# Learning a Binding Site One Mutation at a Time: A Nanobody Against Protein N-terminal Glutamine Amidohydrolase

The most distinctive residue of this site is an aspartate: a negative charge just past the end of a greasy strand, right after a tryptophan. A binder here has to satisfy both the charge and the grease. The target is protein N-terminal glutamine amidohydrolase from Parasitengona, an enzyme that converts glutamine at a protein's N-terminus into glutamate. The chain shown may be one domain of it.

Target sequence: MSVTSFKALSIPNKSDCIYTDEENIWKLCEYIKNTDQLRDCYVVFISNDIQATAVFQSKNGSELNDCLVVWDYHVFLIYAPENEEPMVYDFDTRLPFPCTLREFVIRSLKSESMMRSEYHRLFRVIRGEDYLKSLSSDRSRMRTADGTWIKDPPPYPCILNKDGTNNLDDLISMDKKRCQIGEVINFETFQRLFLKSLVC

The binder is a nanobody, a single antibody domain that reaches its target mainly through three loops, CDR1, CDR2 and CDR3.

Starting design: QVQLVESGGALVQPGGSLRLSCAASGFTLKYLNSRWYRQAPGKEREWVAGMNPVLGTISYEDSVKGRFTISRDDARNTVYLQMNSLKPEDTAVYYCNVPYREQYWGQGTQVTVSS

Predicted complex (target, then binder):
Amino acid sequence: MSVTSFKALSIPNKSDCIYTDEENIWKLCEYIKNTDQLRDCYVVFISNDIQATAVFQSKNGSELNDCLVVWDYHVFLIYAPENEEPMVYDFDTRLPFPCTLREFVIRSLKSESMMRSEYHRLFRVIRGEDYLKSLSSDRSRMRTADGTWIKDPPPYPCILNKDGTNNLDDLISMDKKRCQIGEVINFETFQRLFLKSLVC
Amino acid sequence: QVQLVESGGALVQPGGSLRLSCAASGFTLKYLNSRWYRQAPGKEREWVAGMNPVLGTISYEDSVKGRFTISRDDARNTVYLQMNSLKPEDTAVYYCNVPYREQYWGQGTQVTVSS
Repeated sequence: MSVTSFKALSIPNKSDCIYTDEENIWKLCEYIKNTDQLRDCYVVFISNDIQATAVFQSKNGSELNDCLVVWDYHVFLIYAPENEEPMVYDFDTRLPFPCTLREFVIRSLKSESMMRSEYHRLFRVIRGEDYLKSLSSDRSRMRTADGTWIKDPPPYPCILNKDGTNNLDDLISMDKKRCQIGEVINFETFQRLFLKSLVC
Repeated sequence: QVQLVESGGALVQPGGSLRLSCAASGFTLKYLNSRWYRQAPGKEREWVAGMNPVLGTISYEDSVKGRFTISRDDARNTVYLQMNSLKPEDTAVYYCNVPYREQYWGQGTQVTVSS
């Protein structure tokens, strides 16, 4: 029996996590859907009103600016079981997979004092069970105007839930009137909800 | 449709000036990193200048500092490179680059500095 400082998700493999962040995180939730762990998982869409979201320590970032990328949105998963350190599963980060939420906040999200208020982040937080039911994406964002793929899709079909409509843009939006799935919160509230003790 | 289109490249004499333009369509430049690169014949593409509105910084490669100025016109959705005191070693194809949903690149504009 090994003793660890945190619990990790019991993921059988990552072979189907080879496409977009939102699909990869959906697959992660699907792998654990029949376990107790799913109830403690939260899917997080990070964006802002200008769709210019700063994330550091990205695999896609340049070393010059602490591996900063600026995206329209980004998606990661938090595993936050009671009485354990919350862990982040982010397929794009240079930080470990998983890493602690505390390390992710410090190194990947950083203080909002570093950026103008237009860049301040909003977080759509969706329970893992709800995400499995609600994500419905036709992959249209991955096609150019002439119909070619920006990135060739994987051999498995699009994730289309019961209504079959594309709702990815709704999940990316931080406008509560446009989409009521999950809860849209600011960075201060996000930290308060998931980090029980902030010594800074 | 996302597109970057560079213009303004020309043949100029040493000591001359040019202004390059990079017009963006299909997305808004205002909040994104904008960069200029250049590629001389037989050489690797190299970074020249960058504008980072997230961090509020503008930076230049050492050999162009004081001669080149990057700027942006938000109303025209266009980033510029003002190039003064041009030297023969500035001869290259100049590319603009905006990393966003993916790496956006223009097709380049030729600058030739020769007597």

Numbering is sequential along each chain. The aspartate is the target's D72, and the strand before it holds the target's V69, V70 and W71. Around them lie the target's A54, L68 and Y119, with the basic R141 close by. In the starting design, the binder's R101 (CDR3) forms a salt bridge with D72, while its Y31 (CDR1) and V54 (CDR2) lie against Y119.

The structures and the outcomes alike are computed; nothing here has been measured in an experiment.

Each mutant below is built on the current lead and compared with it. A mutant that does better becomes the new lead; otherwise its mutations are dropped.

## 1. Y31V, N33W, Y100N

In the presence of Y31V, N33W and Y100N, predicted binding to the target appears greatly diminished, so the starting design remains the current lead. In that lead, the binder's Y31 (CDR1) sits against the target's I50, E118 and Y119, and its backbone hydrogen-bonds to Y119. N33, also in CDR1, only grazes the target's L68 and V70. Y100 (CDR3) packs against Q51, W71 and D72, and its side chain hydrogen-bonds to the backbone of Q51. The mutant has no reliably modelled placement, so its new contacts can't be read. One inference is that losing two tyrosines strips away too much aromatic surface, but the three mutations are not separated.

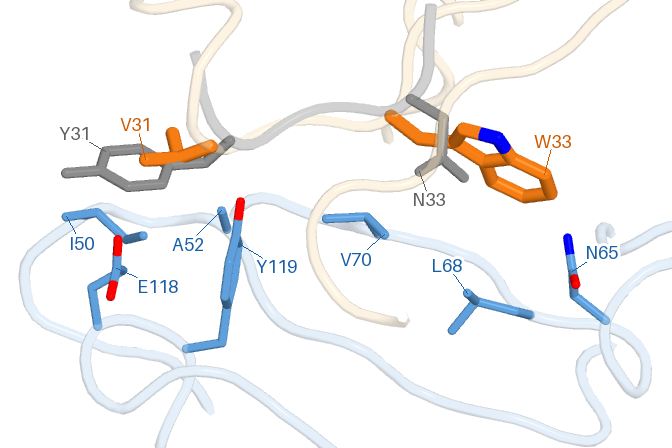
Y31V and N33W in close-up, with old side chains gray, new ones orange, and the target's I50, A52, N65, L68, V70, E118 and Y119 in blue. In every panel, a dashed line is a polar contact in that particular model; the text counts only contacts that most of the models share.

## 2. L32F, V54D, R101N

Logged: L32F, V54D and R101N. Predicted affinity for the target: much worsened. The lead stays as it was. There, the binder's L32 (CDR1) rests on the target's V70, and V54 (CDR2) nestles among A54, L68 and Y119. R101 (CDR3) holds its salt bridge with D72 despite the like charge of the target's R141 nearby. Again the modelled pose is too uncertain to show what replaces these contacts. Asparagine carries no charge, so the loss of the salt bridge probably contributes, though V54D also puts a charge into a mostly greasy spot.

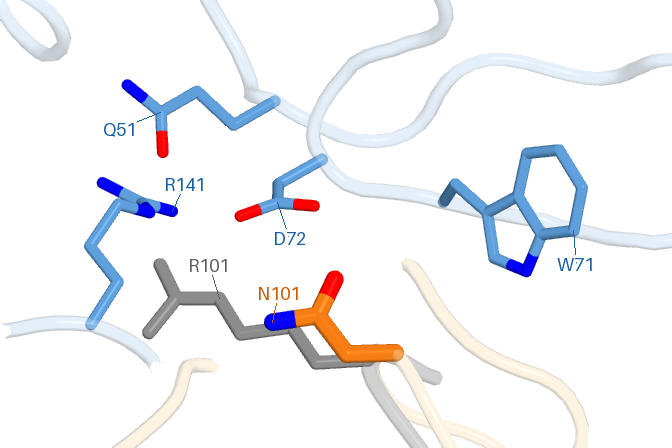
R101N laid onto the earlier design's pose, near the target's Q51, W71, D72 and R141.

## 3. S34V

In the event of S34V, affinity for the target will probably decrease, by a plain margin in the prediction. The current lead is kept. S34 belongs to CDR1, yet it makes no steady contact with the target, and neither does the valine that replaces it. The contacts therefore don't explain the result. The practical point is that a residue can matter to a prediction without touching the target.

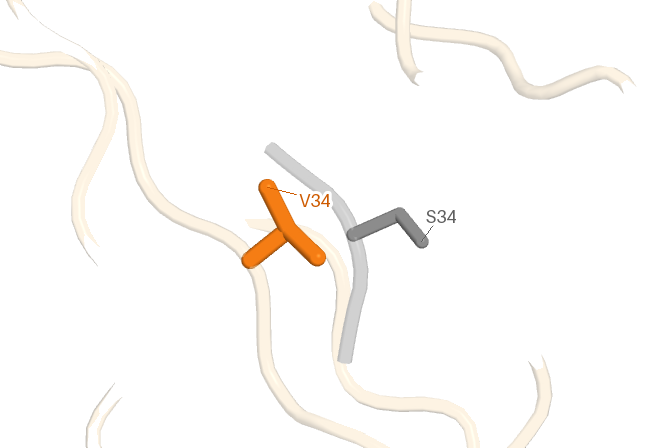
S34V in close-up, with no target residue close enough to be drawn.

## 4. R35H, Y100I, R101E

Mutant R35H, Y100I, R101E; predicted target binding strongly diminished. The lead is unchanged. In it, the binder's R35 (CDR1) just brushes the target's S62, while Y100 and R101 (CDR3) make the contacts with Q51, W71 and D72 already described. The mutant's own pose is not dependable. The likeliest problem is charge: R101E replaces a partner for the target's acidic D72 with another acid. The other two mutations may add to the damage.

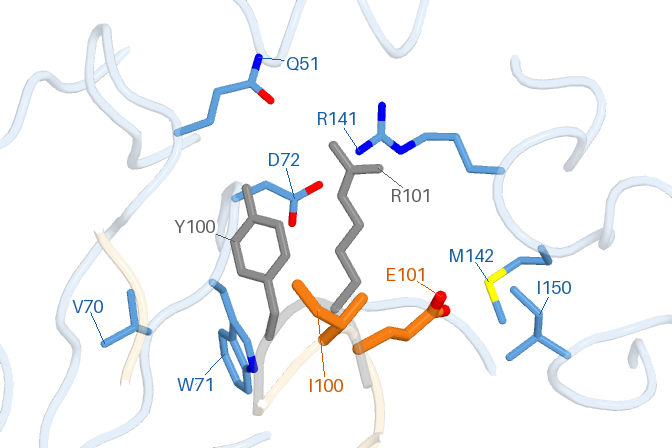
R101E and Y100I laid onto the earlier design's pose, near the target's Q51, V70, W71, D72, R141, M142 and I150.

## 5. N52Y, P99V, Y100F

In terms of predicted binding, the combination of N52Y, P99V and Y100F is an improvement over the running best, and it becomes the current lead. In CDR2, N52 barely reached the target's N65 and L68; Y52 now packs against N65. In CDR3, P99 only skimmed V70, whereas V99 lies on V69 and W71. F100 gives up the tyrosine's hydrogen bond to the Q51 backbone and has no steady target contact in this model. Elsewhere, the binder's V54 gains packing on V70 and a backbone-to-backbone hydrogen bond with R116, while Y31 gains A52 and loses E118. The added nonpolar contact from V99 suits the greasy strand and may help, but the three mutations arrive together.

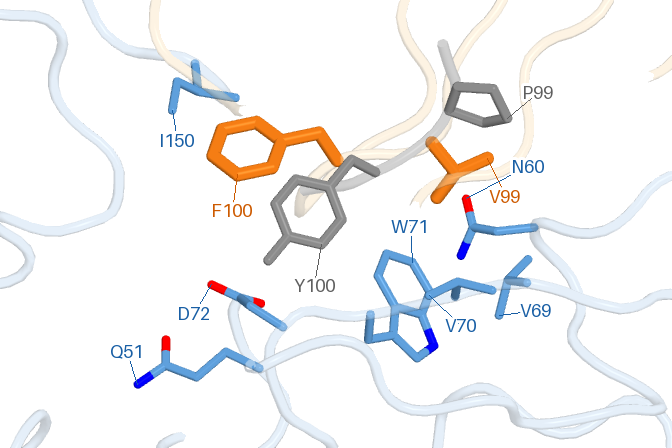
Y100F and P99V in close-up, near the target's Q51, N60, V69, V70, W71, D72 and I150.

## 6. Y31M, V54I, R101L

The trio Y31M, V54I and R101L is likely a severe setback, according to the model, and the lead from the previous round stands. In that lead, the binder's Y31 touches the target's I50, A52 and Y119, and V54 touches V70 and Y119. R101 now also hydrogen-bonds through its side chain to the backbone of R141, besides its salt bridge with D72. No trustworthy pose emerges for the mutant. Leucine cannot pair with D72, which may account for part of the loss; the effects of Y31M and V54I remain hidden.

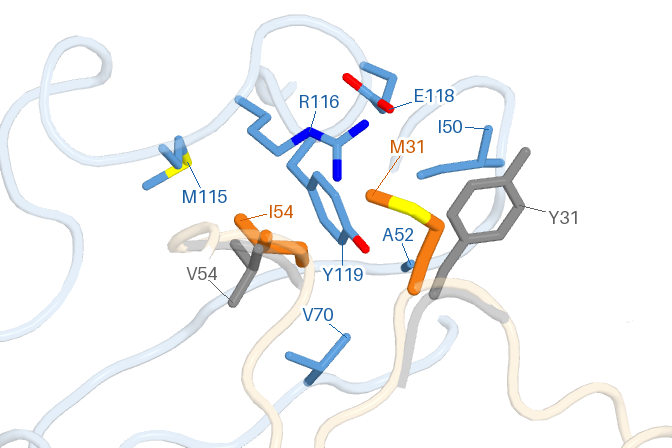
V54I and Y31M laid onto the earlier design's pose, near the target's I50, A52, V70, M115, R116, E118 and Y119.

## 7. R101L

In the presence of R101L alone, predicted binding to the target again appears greatly diminished. The current lead keeps its arginine. Here the cause can be pinned to one position. The binder's R101 had a salt bridge with the target's D72 and a hydrogen bond to the R141 backbone; L101 makes only slight contact with W71, D72, R141 and I150. Leucine is nonpolar, so it probably leaves the charge of D72 unanswered.

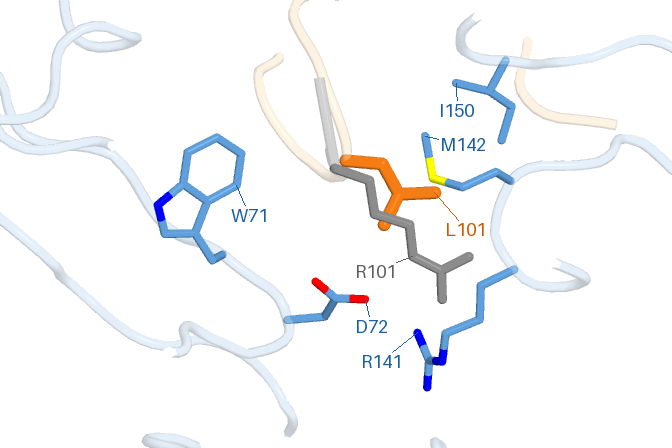
R101L in close-up, near the target's W71, D72, R141, M142 and I150.

## 8. G56D

Logged: G56D. Predicted affinity for the target: maintained, with no real difference from the current lead, which is therefore retained. The binder's G56 (CDR2) hardly meets the target's R116, while D56 packs against it. The opposite charges look promising, but the model shows no salt bridge, and V54 loses its packing on V70. The gain and the loss may roughly cancel.

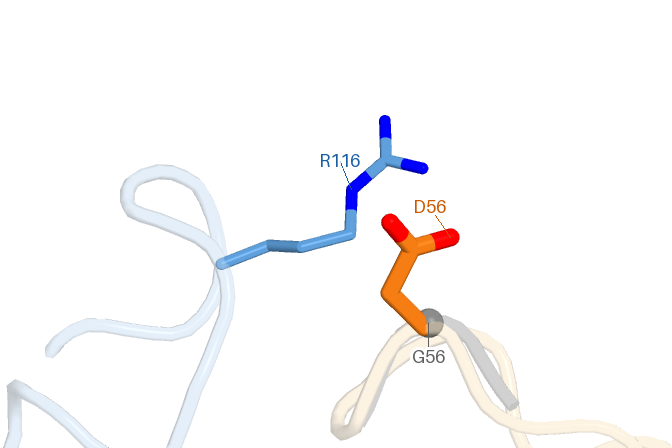
G56D in close-up, near the target's R116.

## 9. L32R, V99N, R101F

In the event of L32R, V99N and R101F, affinity for the target will probably decrease sharply. The lead does not change. The binder's L32 gives up its place on the target's V70 for R32, which forms a salt bridge with D72 and hydrogen-bonds to the V70 backbone. V99 leaves V69 and W71, and N99 hydrogen-bonds to the N60 backbone instead. F101 settles on M142 and I150, and Y31 loses its backbone hydrogen bond to Y119. So a salt bridge to D72 survives, but from another position. An inference is that the new polar contacts don't repay the nonpolar ones lost at positions 32 and 99, together with the loss of R101.

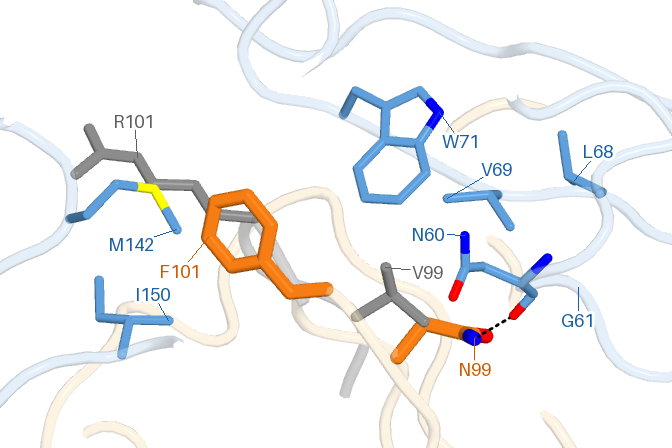
R101F and V99N in close-up, near the target's N60, G61, L68, V69, W71, M142 and I150.

## 10. Y31F, L55T, E102Y

Mutant Y31F, L55T, E102Y; predicted target binding strongly diminished. The current lead carries on. F31 keeps the packing on the target's I50 and Y119 and the backbone hydrogen bond to Y119, but loses A52. In CDR2, L55 packed on N65 and L68, while T55 merely grazes F56 and M114. In CDR3, E102 lay against the basic K151, and Y102 moves to I150. V54 trades V70 for A54, and R101 loses its hydrogen bond to the R141 backbone. The smaller, more polar threonine probably fills the greasy CDR2 contact less well, although no single mutation can be blamed.

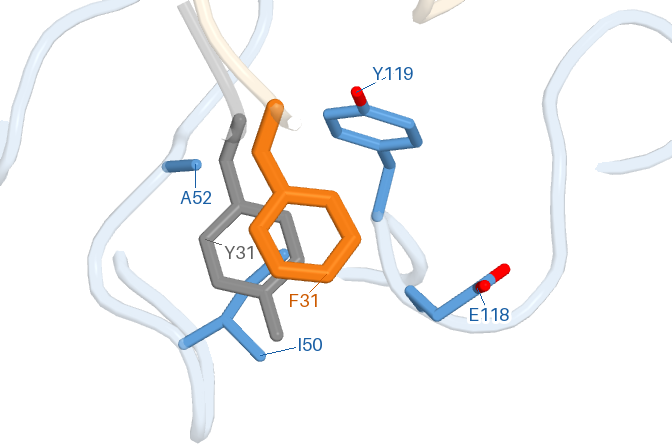
Y31F in close-up, near the target's I50, A52, E118 and Y119.

## 11. Y31T, V54T, G56L

In terms of predicted binding, the combination of Y31T, V54T and G56L is a step backward from the running best, a plain one, and it is set aside. T31 still reaches the target's A52 and Y119 but not I50. T54 packs on A54, M115 and Y119, without V54's contact with V70 or its backbone hydrogen bond with R116. L56 packs on R116. There are gains too: the binder's N33 hydrogen-bonds to the L68 backbone, and L55 reaches F56. Threonine has no aromatic ring to offer at position 31, which may be one reason the gains fall short.

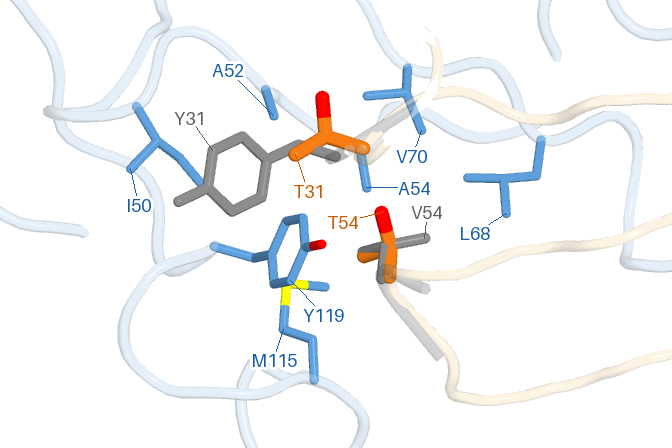
V54T and Y31T in close-up, near the target's I50, A52, A54, L68, V70, M115 and Y119.

## 12. Y31H

The single mutation Y31H is likely an improvement, and this mutant becomes the current lead. The binder's H31 keeps its packing on the target's A52 and Y119 and hydrogen-bonds to Y119, though it loses I50. Around it, N33 hydrogen-bonds to the L68 backbone, V54 reaches M115, and the backbone of F100 hydrogen-bonds to W71. In exchange, L55 leaves N65, and V99 leaves V69 and W71. Histidine is both aromatic and polar, which plausibly suits a spot beside a tyrosine.

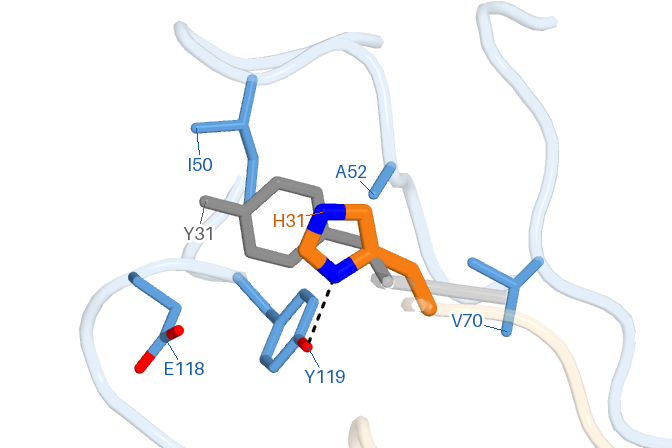
Y31H in close-up, near the target's I50, A52, V70, E118 and Y119.

## 13. L55E, G56S, R101F

In the presence of L55E, G56S and R101F, predicted binding to the target appears greatly diminished, and the histidine-bearing lead remains. In that lead, the binder's R101 is especially busy: it forms salt bridges with the target's D21 and D72, hydrogen-bonds to the Y73 backbone, packs on W71, and bonds through its own backbone to N60. L55 packs on L68, and G56 only skims R116. The mutant's pose cannot be relied on. Phenylalanine has no charge for the two aspartates, a probable factor, while L55E may hurt as well.

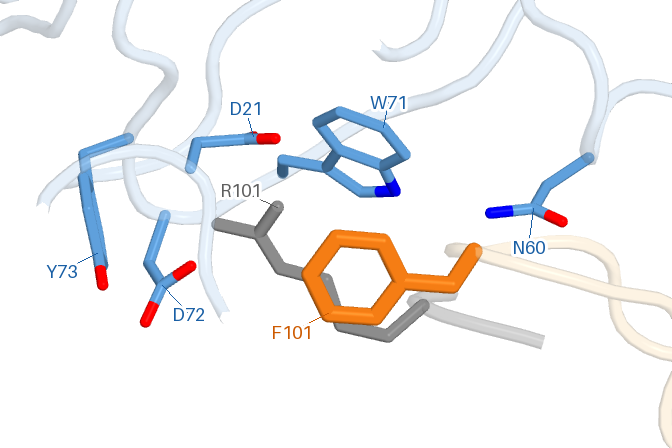
R101F laid onto the earlier design's pose, near the target's D21, N60, W71, D72 and Y73.

## 14. H31Y, N33V, L55F

Logged: H31Y, N33V and L55F. Predicted affinity for the target: improved. This mutant is the new current lead, with tyrosine restored at position 31. Y31 regains the target's I50 and its backbone hydrogen bond to Y119, keeping A52. V33 gives up N33's hydrogen bond to the L68 backbone and only lightly meets L68 and V70. F55 exchanges L68 for F56 and M115. R35 gains a hydrogen bond to N65, V99 returns to V69, and the R101 backbone bonds to that of V70. Against this, V54 loses V70, and F100 loses W71. The larger aromatic surface of F55 may favor its nonpolar neighbors, but its share of the gain is not isolated.

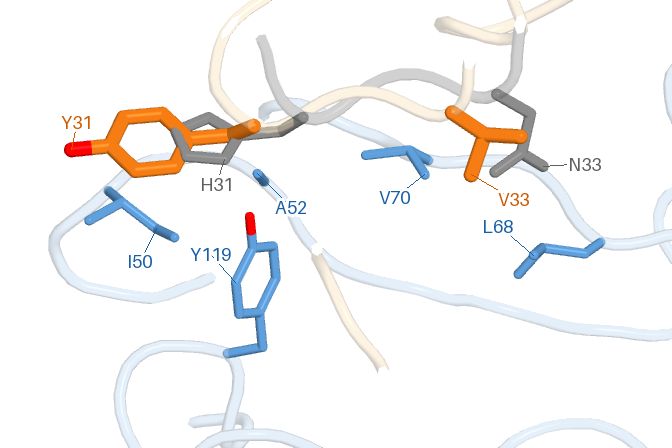
H31Y and N33V in close-up, near the target's I50, A52, L68, V70 and Y119.

## 15. L32Y, F55M, E102S

In the event of L32Y, F55M and E102S, affinity for the target will probably decrease by a large margin. The lead is not replaced. Y32 still packs on the target's V70, adds A52, and hydrogen-bonds to the Q51 backbone. M55 moves from F56 and M115 to L68. E102 packed on N60, but S102 only brushes W71 and I150. The binder's R35 and Q103 also lose their contacts with S62. The smaller serine probably covers less of the target, yet the contacts don't show which mutation matters most.

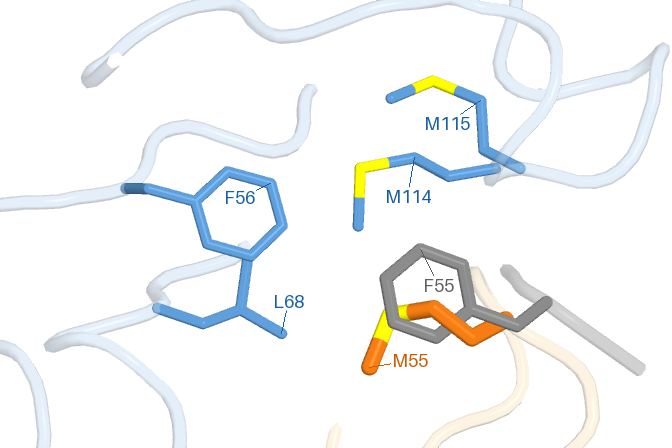
F55M in close-up, near the target's F56, L68, M114 and M115.

## The best design

The overall best is the mutant from round 14, predicted to bind far better than the starting design. It differs from the start by N33V, N52Y, L55F, P99V and Y100F.

Final design: QVQLVESGGALVQPGGSLRLSCAASGFTLKYLVSRWYRQAPGKEREWVAGMYPVFGTISYEDSVKGRFTISRDDARNTVYLQMNSLKPEDTAVYYCNVVFREQYWGQGTQVTVSS

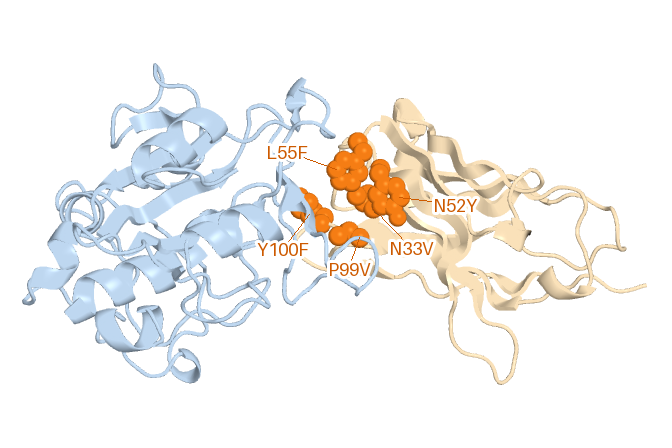
The whole final complex, with the target pale blue, the binder pale orange, and the side chains that differ from the start shown as orange spheres.

## What this target wants from a binder

The predictions most firmly favor arginine at binder position 101, facing the target's D72. R101L is damaging on its own, and every group that replaces this arginine, whether with asparagine, glutamate, leucine or phenylalanine, also fares far worse. The nearby R141 does not overturn that preference. Avoid neutral or acidic side chains here.

At position 31, beside the target's Y119, a polar aromatic residue is favored. Histidine helps on its own, and tyrosine returns in a better group, so the two cannot be ranked. Valine, methionine, phenylalanine and threonine appear only in losing groups, which leaves their individual effects open.

Along the greasy surface, the best design uses nonpolar side chains: L32 on V70, V54 on M115 and Y119, F55 on F56 and M115, and V99 on V69. Replacements for L32 and V54 all come in losing groups, even when they are nonpolar themselves, so greasiness alone may not be enough. F55, V99, Y52 and F100 each arrived in an improving group, and their separate shares are unknown.

At the polar edge, R35 and Y52 hydrogen-bond to the target's N65, and R35 also to S62; both are worth keeping, with less certainty. Position 56 tolerates aspartate without benefit. S34 is best left alone, although the contacts don't say why. Overall, the predictions favor one well-placed positive charge for D72, surrounded by fitted nonpolar and aromatic contacts.